Minibinder variants on the mixed-charge face of RimP

The most distinctive residue of this site is a glutamate midway along a helix of the target, with an arginine one turn further on and an aspartate a turn beyond that. The target is ribosome maturation factor RimP from a Spirochaetota bacterium, a protein that helps the small ribosomal subunit mature. Structures and outcomes alike were computed with a prediction model; nothing was measured in the lab, so whether any design really binds is unknown.

Target, RimP: MWLKDIIMNELIKVVKPLYIKVVELLVKENKSGLSINVVIEKDGGVTIDDCEKVTRLLNDRLSMLQELEVENYRLQVSSPGLSRVFKKKDEYNIFKSRNVKIILKEPLTSNSEKSVNNLTDSLIYEGTLLGLEDDIVKIRDNKDRIVEIPYDKIQKTKLNG
Starting binder, 63 residues: QEPEITSRRVFRIIFEGEEYPIVVERTRTSRRRIYYRLRIEGGRIILTLLVEEEEPLSEEEQQ

The glutamate is the target's Glu52, and its neighbors are Arg56 and Asp60. The same helix offers nonpolar surface at Ile48 and Cys51. Beside it run a strand, Arg74 to Ser78, and a loop, Ser79 to Leu82. The binder is built mostly of strands. It has a Glu52 of its own, so each residue below is assigned to its chain.

The first design carried Gln1→Ile, in the loop at the binder's N-terminus. The model had no trustworthy placement for the starting binder, so no contact could be assigned to Gln1. In the Gln1→Ile variant, predicted recognition of the target was about the same, and the reference stayed as it was. Ile1 had no dependable placement either, so the contacts offer no explanation.

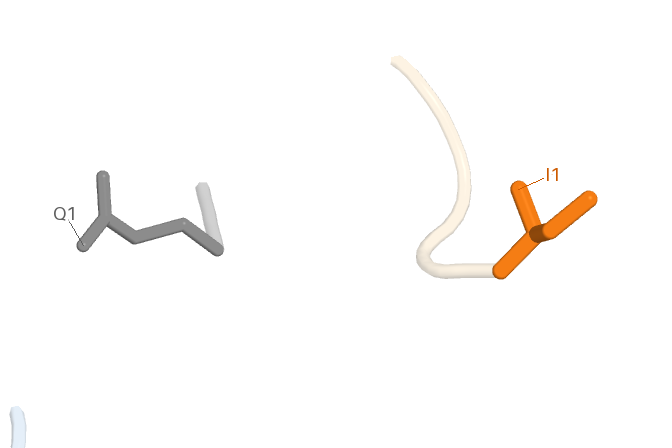
Close-up of Gln1→Ile, with the old side chain in gray and the new one in orange; no target residue (these are blue throughout) is close enough to be drawn. Only one of the repeated predictions is pictured each time, with dashes for its possible hydrogen bonds; the discussion ignores those that don't recur across predictions.

Next came Leu38→Gln, in the binder's third strand, again with no reliable earlier contacts to describe. From what the model says, Leu38→Gln likely enhances binding, and by a large margin; it became the new reference. The binder now had a usable predicted pose, with Gln38 lying against the target's Ile48. That single contact doesn't account for so large a change, and there was no earlier pose to compare.

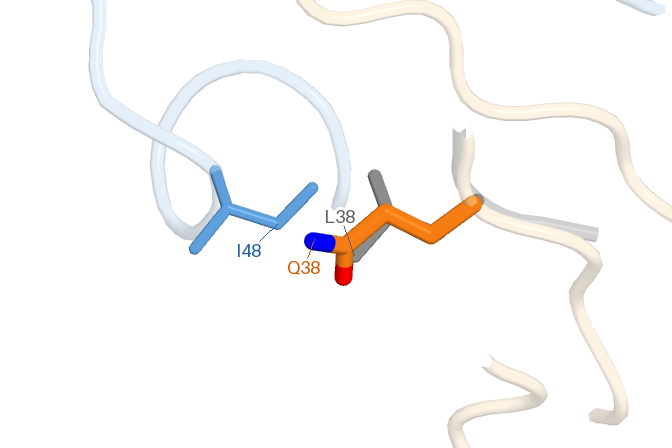
Close-up of Leu38→Gln beside the target's Ile48.

Gly43→Asp changed a loop residue that had only grazed the target's Ser79, Gly81 and Leu82. The binder bearing Gly43→Asp was predicted to fall far short of the reference, which was kept. Asp43 itself gained contacts, resting on Gly81 and Leu82 and hydrogen-bonding through its side chain to the backbone of Leu82. Elsewhere, the binder's Gly42 lost a backbone hydrogen bond with Leu82 and Arg44 lost its packing against Ser78, while Thr48 gained contact with Arg74. The losses may have outweighed the gains, though they hardly explain the size of the drop.

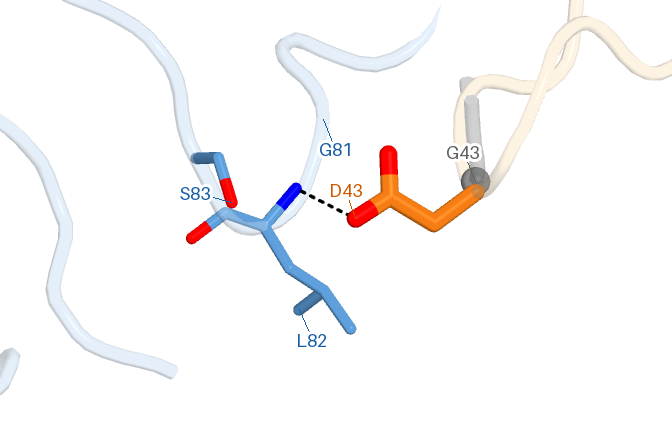
Close-up of Gly43→Asp with the target's Gly81, Leu82 and Ser83.

Val23→Thr altered a second-strand residue whose nonpolar side chain had rested against the target's Glu52. In the Val23→Thr variant, predicted recognition of the target was poorer, and the reference was unchanged. Thr23 did form a hydrogen bond to Glu52, but the binder's Arg8 gave up its salt bridge with that glutamate and leaned on Arg56 instead. Losing that pairing of opposite charges is a plausible reason for the decline.

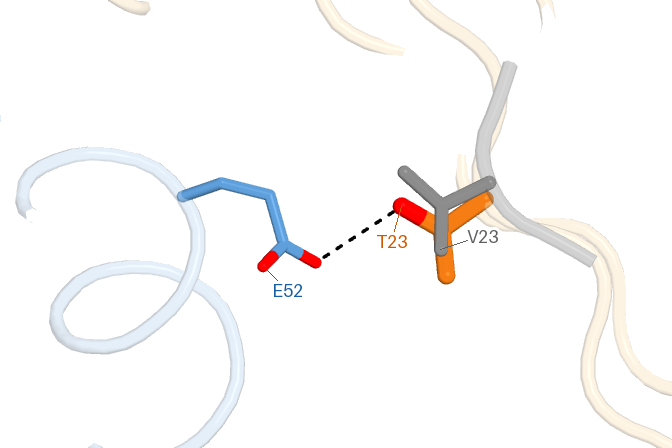
Close-up of Val23→Thr beside the target's Glu52.

The next design combined Tyr36→Met, Arg39→Asn, Arg44→Lys and Thr48→Met, all on strands three and four. Tyr36 had packed on the target's Glu52 and Thr55, with a hydrogen bond to Glu52. Arg39 had brushed Gln76. Arg44 had hydrogen-bonded to Ser78 and to the backbone of Ser79 while covering Ser78, Pro80 and Gly81, and Thr48 had hydrogen-bonded to Gln76. From what the model says, the four together likely diminish binding severely, so the reference stood. No dependable pose remained. Several polar contacts were put at risk at once, and the blame can't be divided among them.

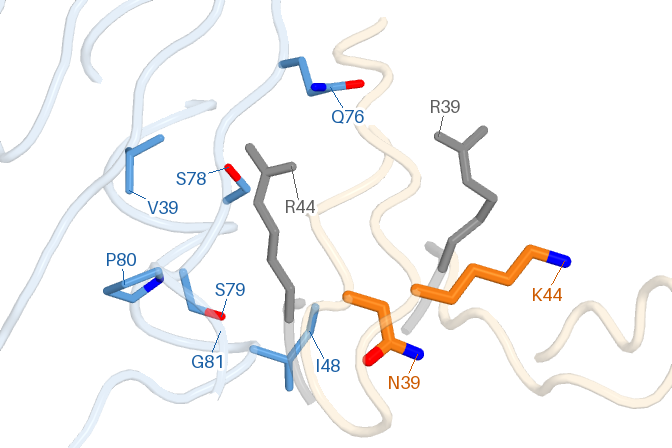
Close-up of Arg44→Lys and Arg39→Asn, the variant laid onto the earlier design's pose, with the target's Val39, Ile48, Gln76, Ser78, Ser79, Pro80 and Gly81.

Another combination followed: Glu2→Ile, Arg37→Gln, Gly43→Val and Ile46→Tyr. Glu2, in the N-terminal loop, had sat near the like-charged Asp60 of the target, and Arg37, in strand three, near the like-charged Arg74. Gly43 had only skimmed the Ser79 to Leu82 loop, while Ile46, in strand four, had packed on Gln76 and Ser78. The binder bearing these four replacements was predicted to underperform the reference by a wide margin, and it was not carried forward. The pose could not be trusted. Two replacements removed like-charge neighbors, so the harm may lie with the bulkier residues at 43 and 46, but the set doesn't separate them.

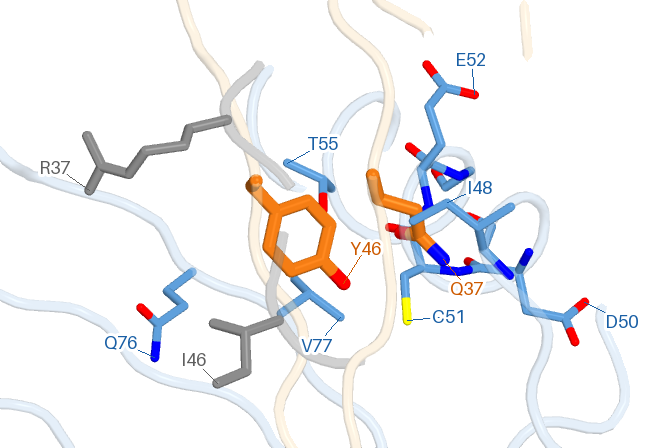
Close-up of Ile46→Tyr and Arg37→Gln, the variant laid onto the earlier design's pose, with the target's Ile48, Asp50, Cys51, Glu52, Lys53, Thr55, Gln76 and Val77.

Pro21→Leu changed a second-strand residue that had made no lasting contact with the target. In the Pro21→Leu variant, predicted recognition of the target was much poorer, and the reference remained. Leu21 found no lasting contact either, and the binder settled in a different pose. Proline restricts the backbone in a way leucine doesn't, which may matter here, but the contacts don't show why the pose moved.

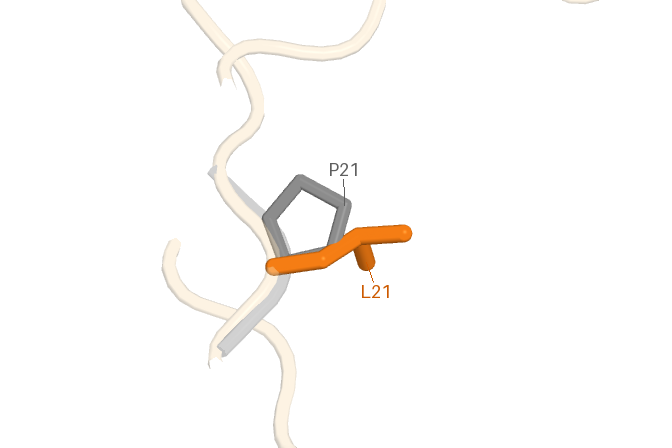
Close-up of Pro21→Leu, the old binder laid onto the new pose; no target residue is close enough to be drawn.

A further design joined Arg8→Glu, Arg32→Met, Ile45→Ser and Glu52→Arg, all in the binder. Arg8 had paired with the target's Glu52, though close to Arg56; Arg32 had paired with Asp60 and packed on Arg56. Ile45 had covered Thr47, Ile48 and Cys51 while its backbone hydrogen-bonded with Ser79, and the binder's Glu52 had hydrogen-bonded to Asn59 near Asp60. From what the model says, this set likely diminishes binding drastically, and the reference was retained. No reliable pose survived. Two favorable charge pairs and a nonpolar contact were all disturbed, which fits the result without singling out a culprit.

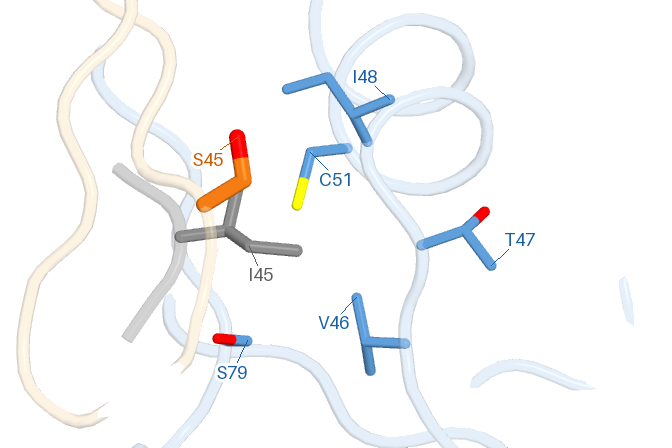
Close-up of Ile45→Ser, the variant laid onto the earlier design's pose, with the target's Val46, Thr47, Ile48, Cys51 and Ser79.

Gly43→Tyr put a large aromatic ring where glycine had lightly touched Ser79, Gly81 and Leu82 of the target. The binder bearing Gly43→Tyr was predicted to do far worse than the reference, which was kept. The model offered no dependable contacts for Tyr43. The ring may simply be too large for this loop.

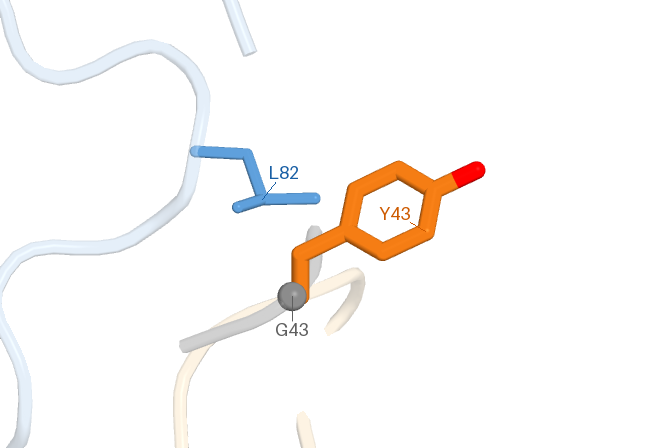
Close-up of Gly43→Tyr beside the target's Leu82.

Val10→Thr, Pro21→Leu, Val23→Thr and Gly43→Asp were then made together. Val10, in strand one, and Pro21 had no lasting target contacts; Val23 had rested on the target's Glu52, and Gly43 had skimmed the 79 to 82 loop. In this variant, predicted recognition of the target was better, and it became the new reference, carrying all four replacements along with Gln38. Leu21 now packed on Ile48, Thr23 hydrogen-bonded to Glu52, Thr10 came just within reach of Glu52, and Asp43 packed on Gly81 and Leu82 with a hydrogen bond to the backbone of Leu82. Arg8 again exchanged its salt bridge for contact with Arg56. Since three of these replacements had scored worse alone, the gain appears to depend on the combination, and no one member can claim it.

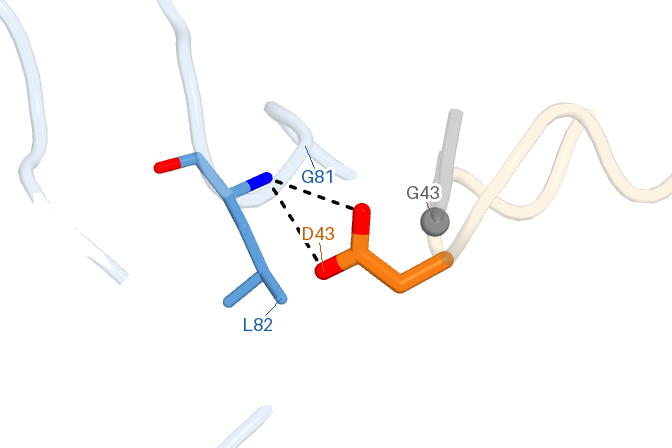
Close-up of Gly43→Asp with the target's Gly81 and Leu82.

Glu54→Ile replaced a charged residue near the end of strand four that had no lasting contact with the target. From what the model says, Glu54→Ile likely diminishes binding strongly, so the reference was unchanged. The pose was lost. With no contact at stake, the interface doesn't explain the result; an effect on the binder's own fold is possible but not shown.

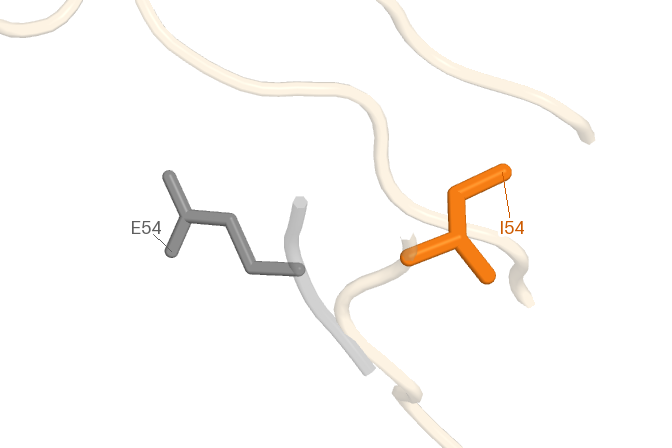
Close-up of Glu54→Ile, the variant laid onto the earlier design's pose; no target residue is close enough to be drawn.

Ile14→Glu placed a charge in strand one, at a position away from the target. The binder bearing Ile14→Glu was predicted to perform about like the reference, which stayed in place. Glu14 also made no lasting contact, and the only change noted was Arg37 drawing near the target's like-charged Arg74. A position outside the interface would be expected to have little say in it.

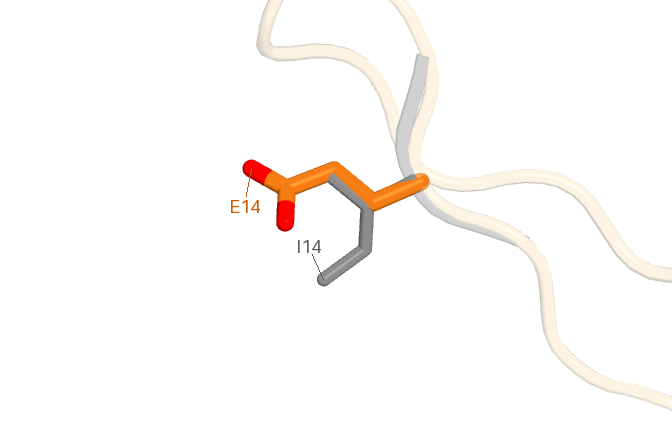
Close-up of Ile14→Glu; no target residue is close enough to be drawn.

Ser30→Thr exchanged one small hydroxyl residue for another in strand three, where serine had no lasting target contact. In the Ser30→Thr variant, predicted recognition of the target was essentially intact, and the reference was kept. Thr30 stayed clear of the target as well, and the two side chains are chemically alike.

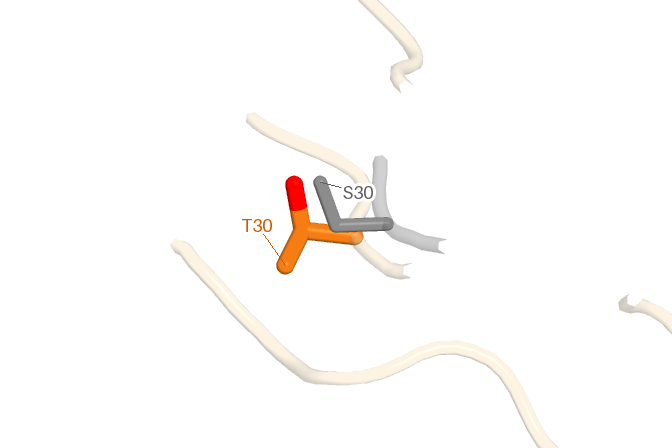
Close-up of Ser30→Thr; no target residue is close enough to be drawn.

Asp43→Tyr returned to the loop, where Asp43 now packed on the target's Gly81 and Leu82 and hydrogen-bonded to the backbone of Leu82. From what the model says, Asp43→Tyr likely diminishes binding by a large margin, and the reference held. No trustworthy contacts remained for Tyr43. As in the earlier background, the bulk of the ring is a reasonable suspect.

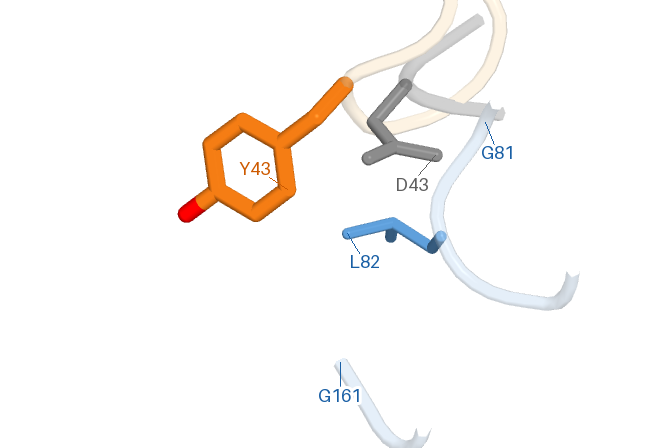
Close-up of Asp43→Tyr with the target's Gly81, Leu82 and Gly161.

Thr23→Lys replaced the threonine that hydrogen-bonded to the target's Glu52. The binder bearing Thr23→Lys was predicted to underperform the reference, which was retained. Lys23 formed salt bridges with Asp49 and Glu52, as its positive charge would suggest. However, Arg8 lost its contact with Arg56 and Leu21 its contact with Ile48, so the new charge pairs may have come at the neighbors' expense.

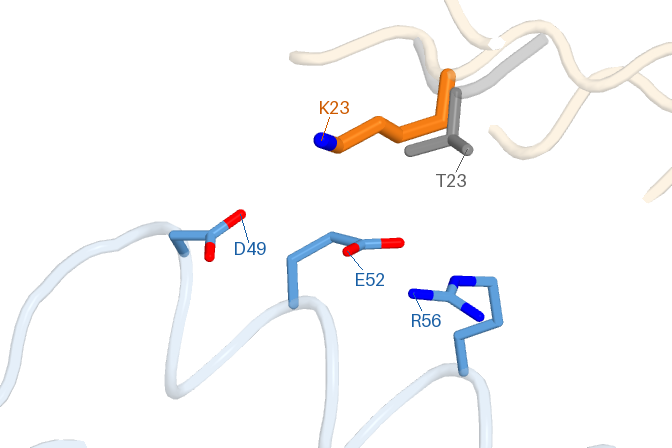
Close-up of Thr23→Lys with the target's Asp49, Glu52 and Arg56.

Asp43→Gly restored the original loop residue while leaving the other replacements in place, removing the side chain that met Gly81 and Leu82. In the Asp43→Gly variant, predicted recognition of the target was far poorer, and Asp43 stayed in the reference. The pose was no longer dependable. Glycine has no side chain to replace the lost hydrogen bond, yet it had served in the earlier background, so the need for aspartate seems to depend on the rest of the sequence.

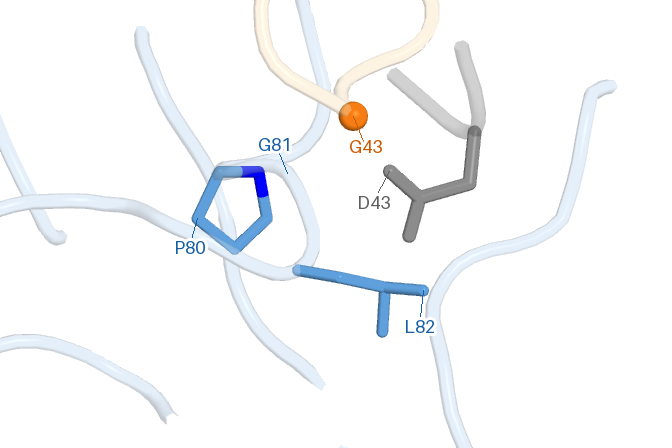
Close-up of Asp43→Gly, the variant laid onto the earlier design's pose, with the target's Pro80, Gly81 and Leu82.

Ile34→Asp changed a third-strand residue that had packed on the target's Arg56. From what the model says, Ile34→Asp likely diminishes binding heavily, and the reference stood. No reliable pose remained. An acid might have been expected to suit an arginine, so the loss of isoleucine's nonpolar bulk probably mattered more.

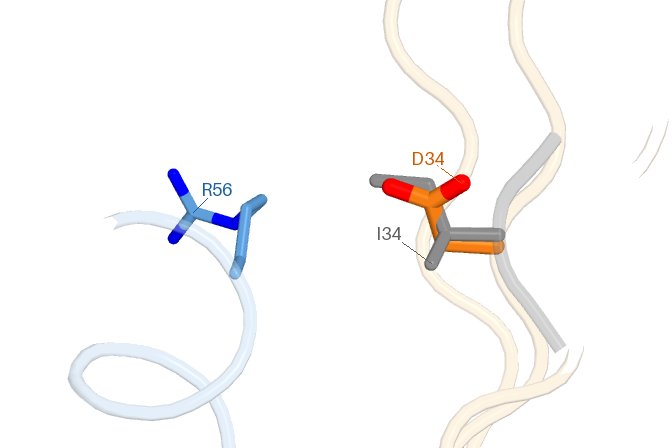
Close-up of Ile34→Asp beside the target's Arg56.

Gln38→Met revisited strand three, where Gln38 had lain against the target's Ile48. The binder bearing Gln38→Met was predicted to outperform the reference and took its place. Met38 kept the contact with Ile48, and Leu21 now reached Glu52 too. Methionine's nonpolar side chain should suit isoleucine better than glutamine's polar one, but the original leucine was also nonpolar, so polarity can't be the whole story.

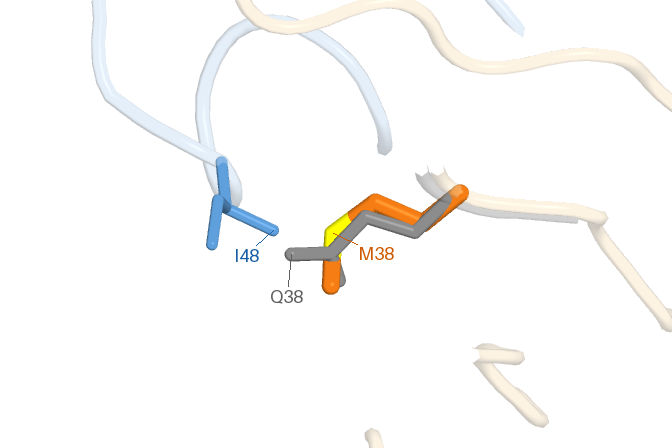
Close-up of Gln38→Met beside the target's Ile48.

Arg44→Lys changed the strand-four residue that hydrogen-bonded to the target's Ser78 and to the backbone of Ser79 and packed on Pro80 and Gly81. In the Arg44→Lys variant, predicted recognition of the target was about the same, so the reference kept its arginine. Lys44 retained only the contact with Gly81. The positive charge was preserved, which may be enough here despite the lost hydrogen bonds.

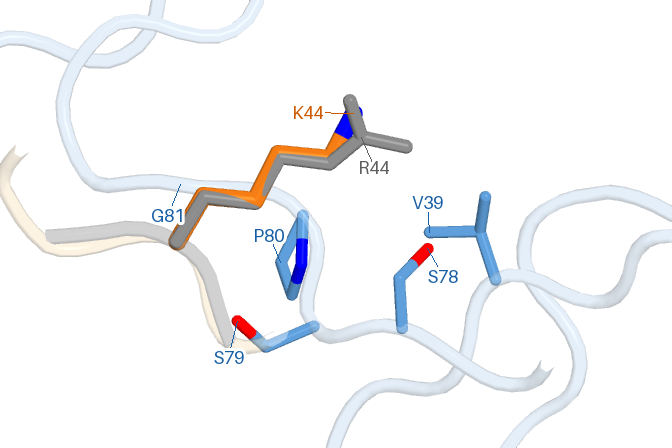
Close-up of Arg44→Lys with the target's Val39, Ser78, Ser79, Pro80 and Gly81.

The best design overall was therefore the one that introduced Met38. It differs from the start by Val10→Thr, Pro21→Leu, Val23→Thr, Leu38→Met and Gly43→Asp, and was predicted to be far better than the start, with a confidently modelled interface.

Best design: QEPEITSRRTFRIIFEGEEYLITVERTRTSRRRIYYRMRIEGDRIILTLLVEEEEPLSEEEQQ

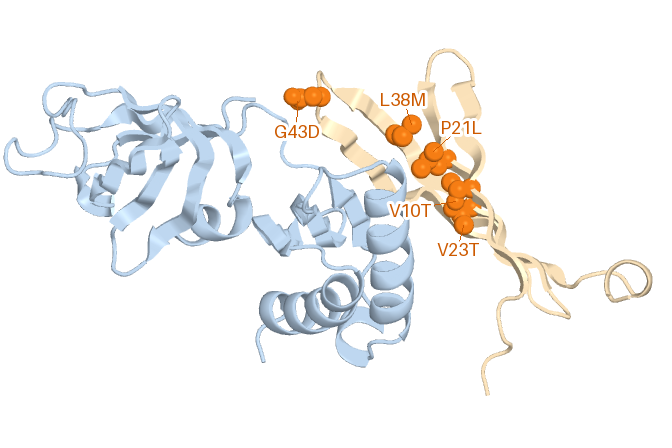
The whole final complex, with the target in pale blue, the binder in pale orange and the side chains that differ from the start as orange spheres.

For this target, the predictions favor a binder that meets the helix with both nonpolar and charged side chains. Position 38 faces Ile48, where methionine did best, glutamine was workable and leucine left the starting binder without a trusted pose. Position 34 favors isoleucine against Arg56 over aspartate. Around it, Glu25 pairs with Arg56, Arg32 with Asp60, and Tyr36 hydrogen-bonds to Glu52; these roles are read from the final model, not isolated by single replacements. At position 23, threonine is favored over lysine in the later background, though valine did better than threonine in the earlier one. Leu21 likewise helped only as part of a group.

Along the edge, strand four pairs its backbone with the target's strand, and Ile45, Ile46 and Leu47 add nonpolar contact. Position 44 accepts arginine or lysine. Position 43 favors aspartate in the final background, but glycine was better in the earlier one, and tyrosine is best avoided in both. Positions 14 and 30 tolerated the changes tried, whereas Glu54 is worth keeping even though it touches nothing on the target. The broader lesson is that a replacement's predicted value can change with its neighbors, so one that fails alone may merit another trial in a new background.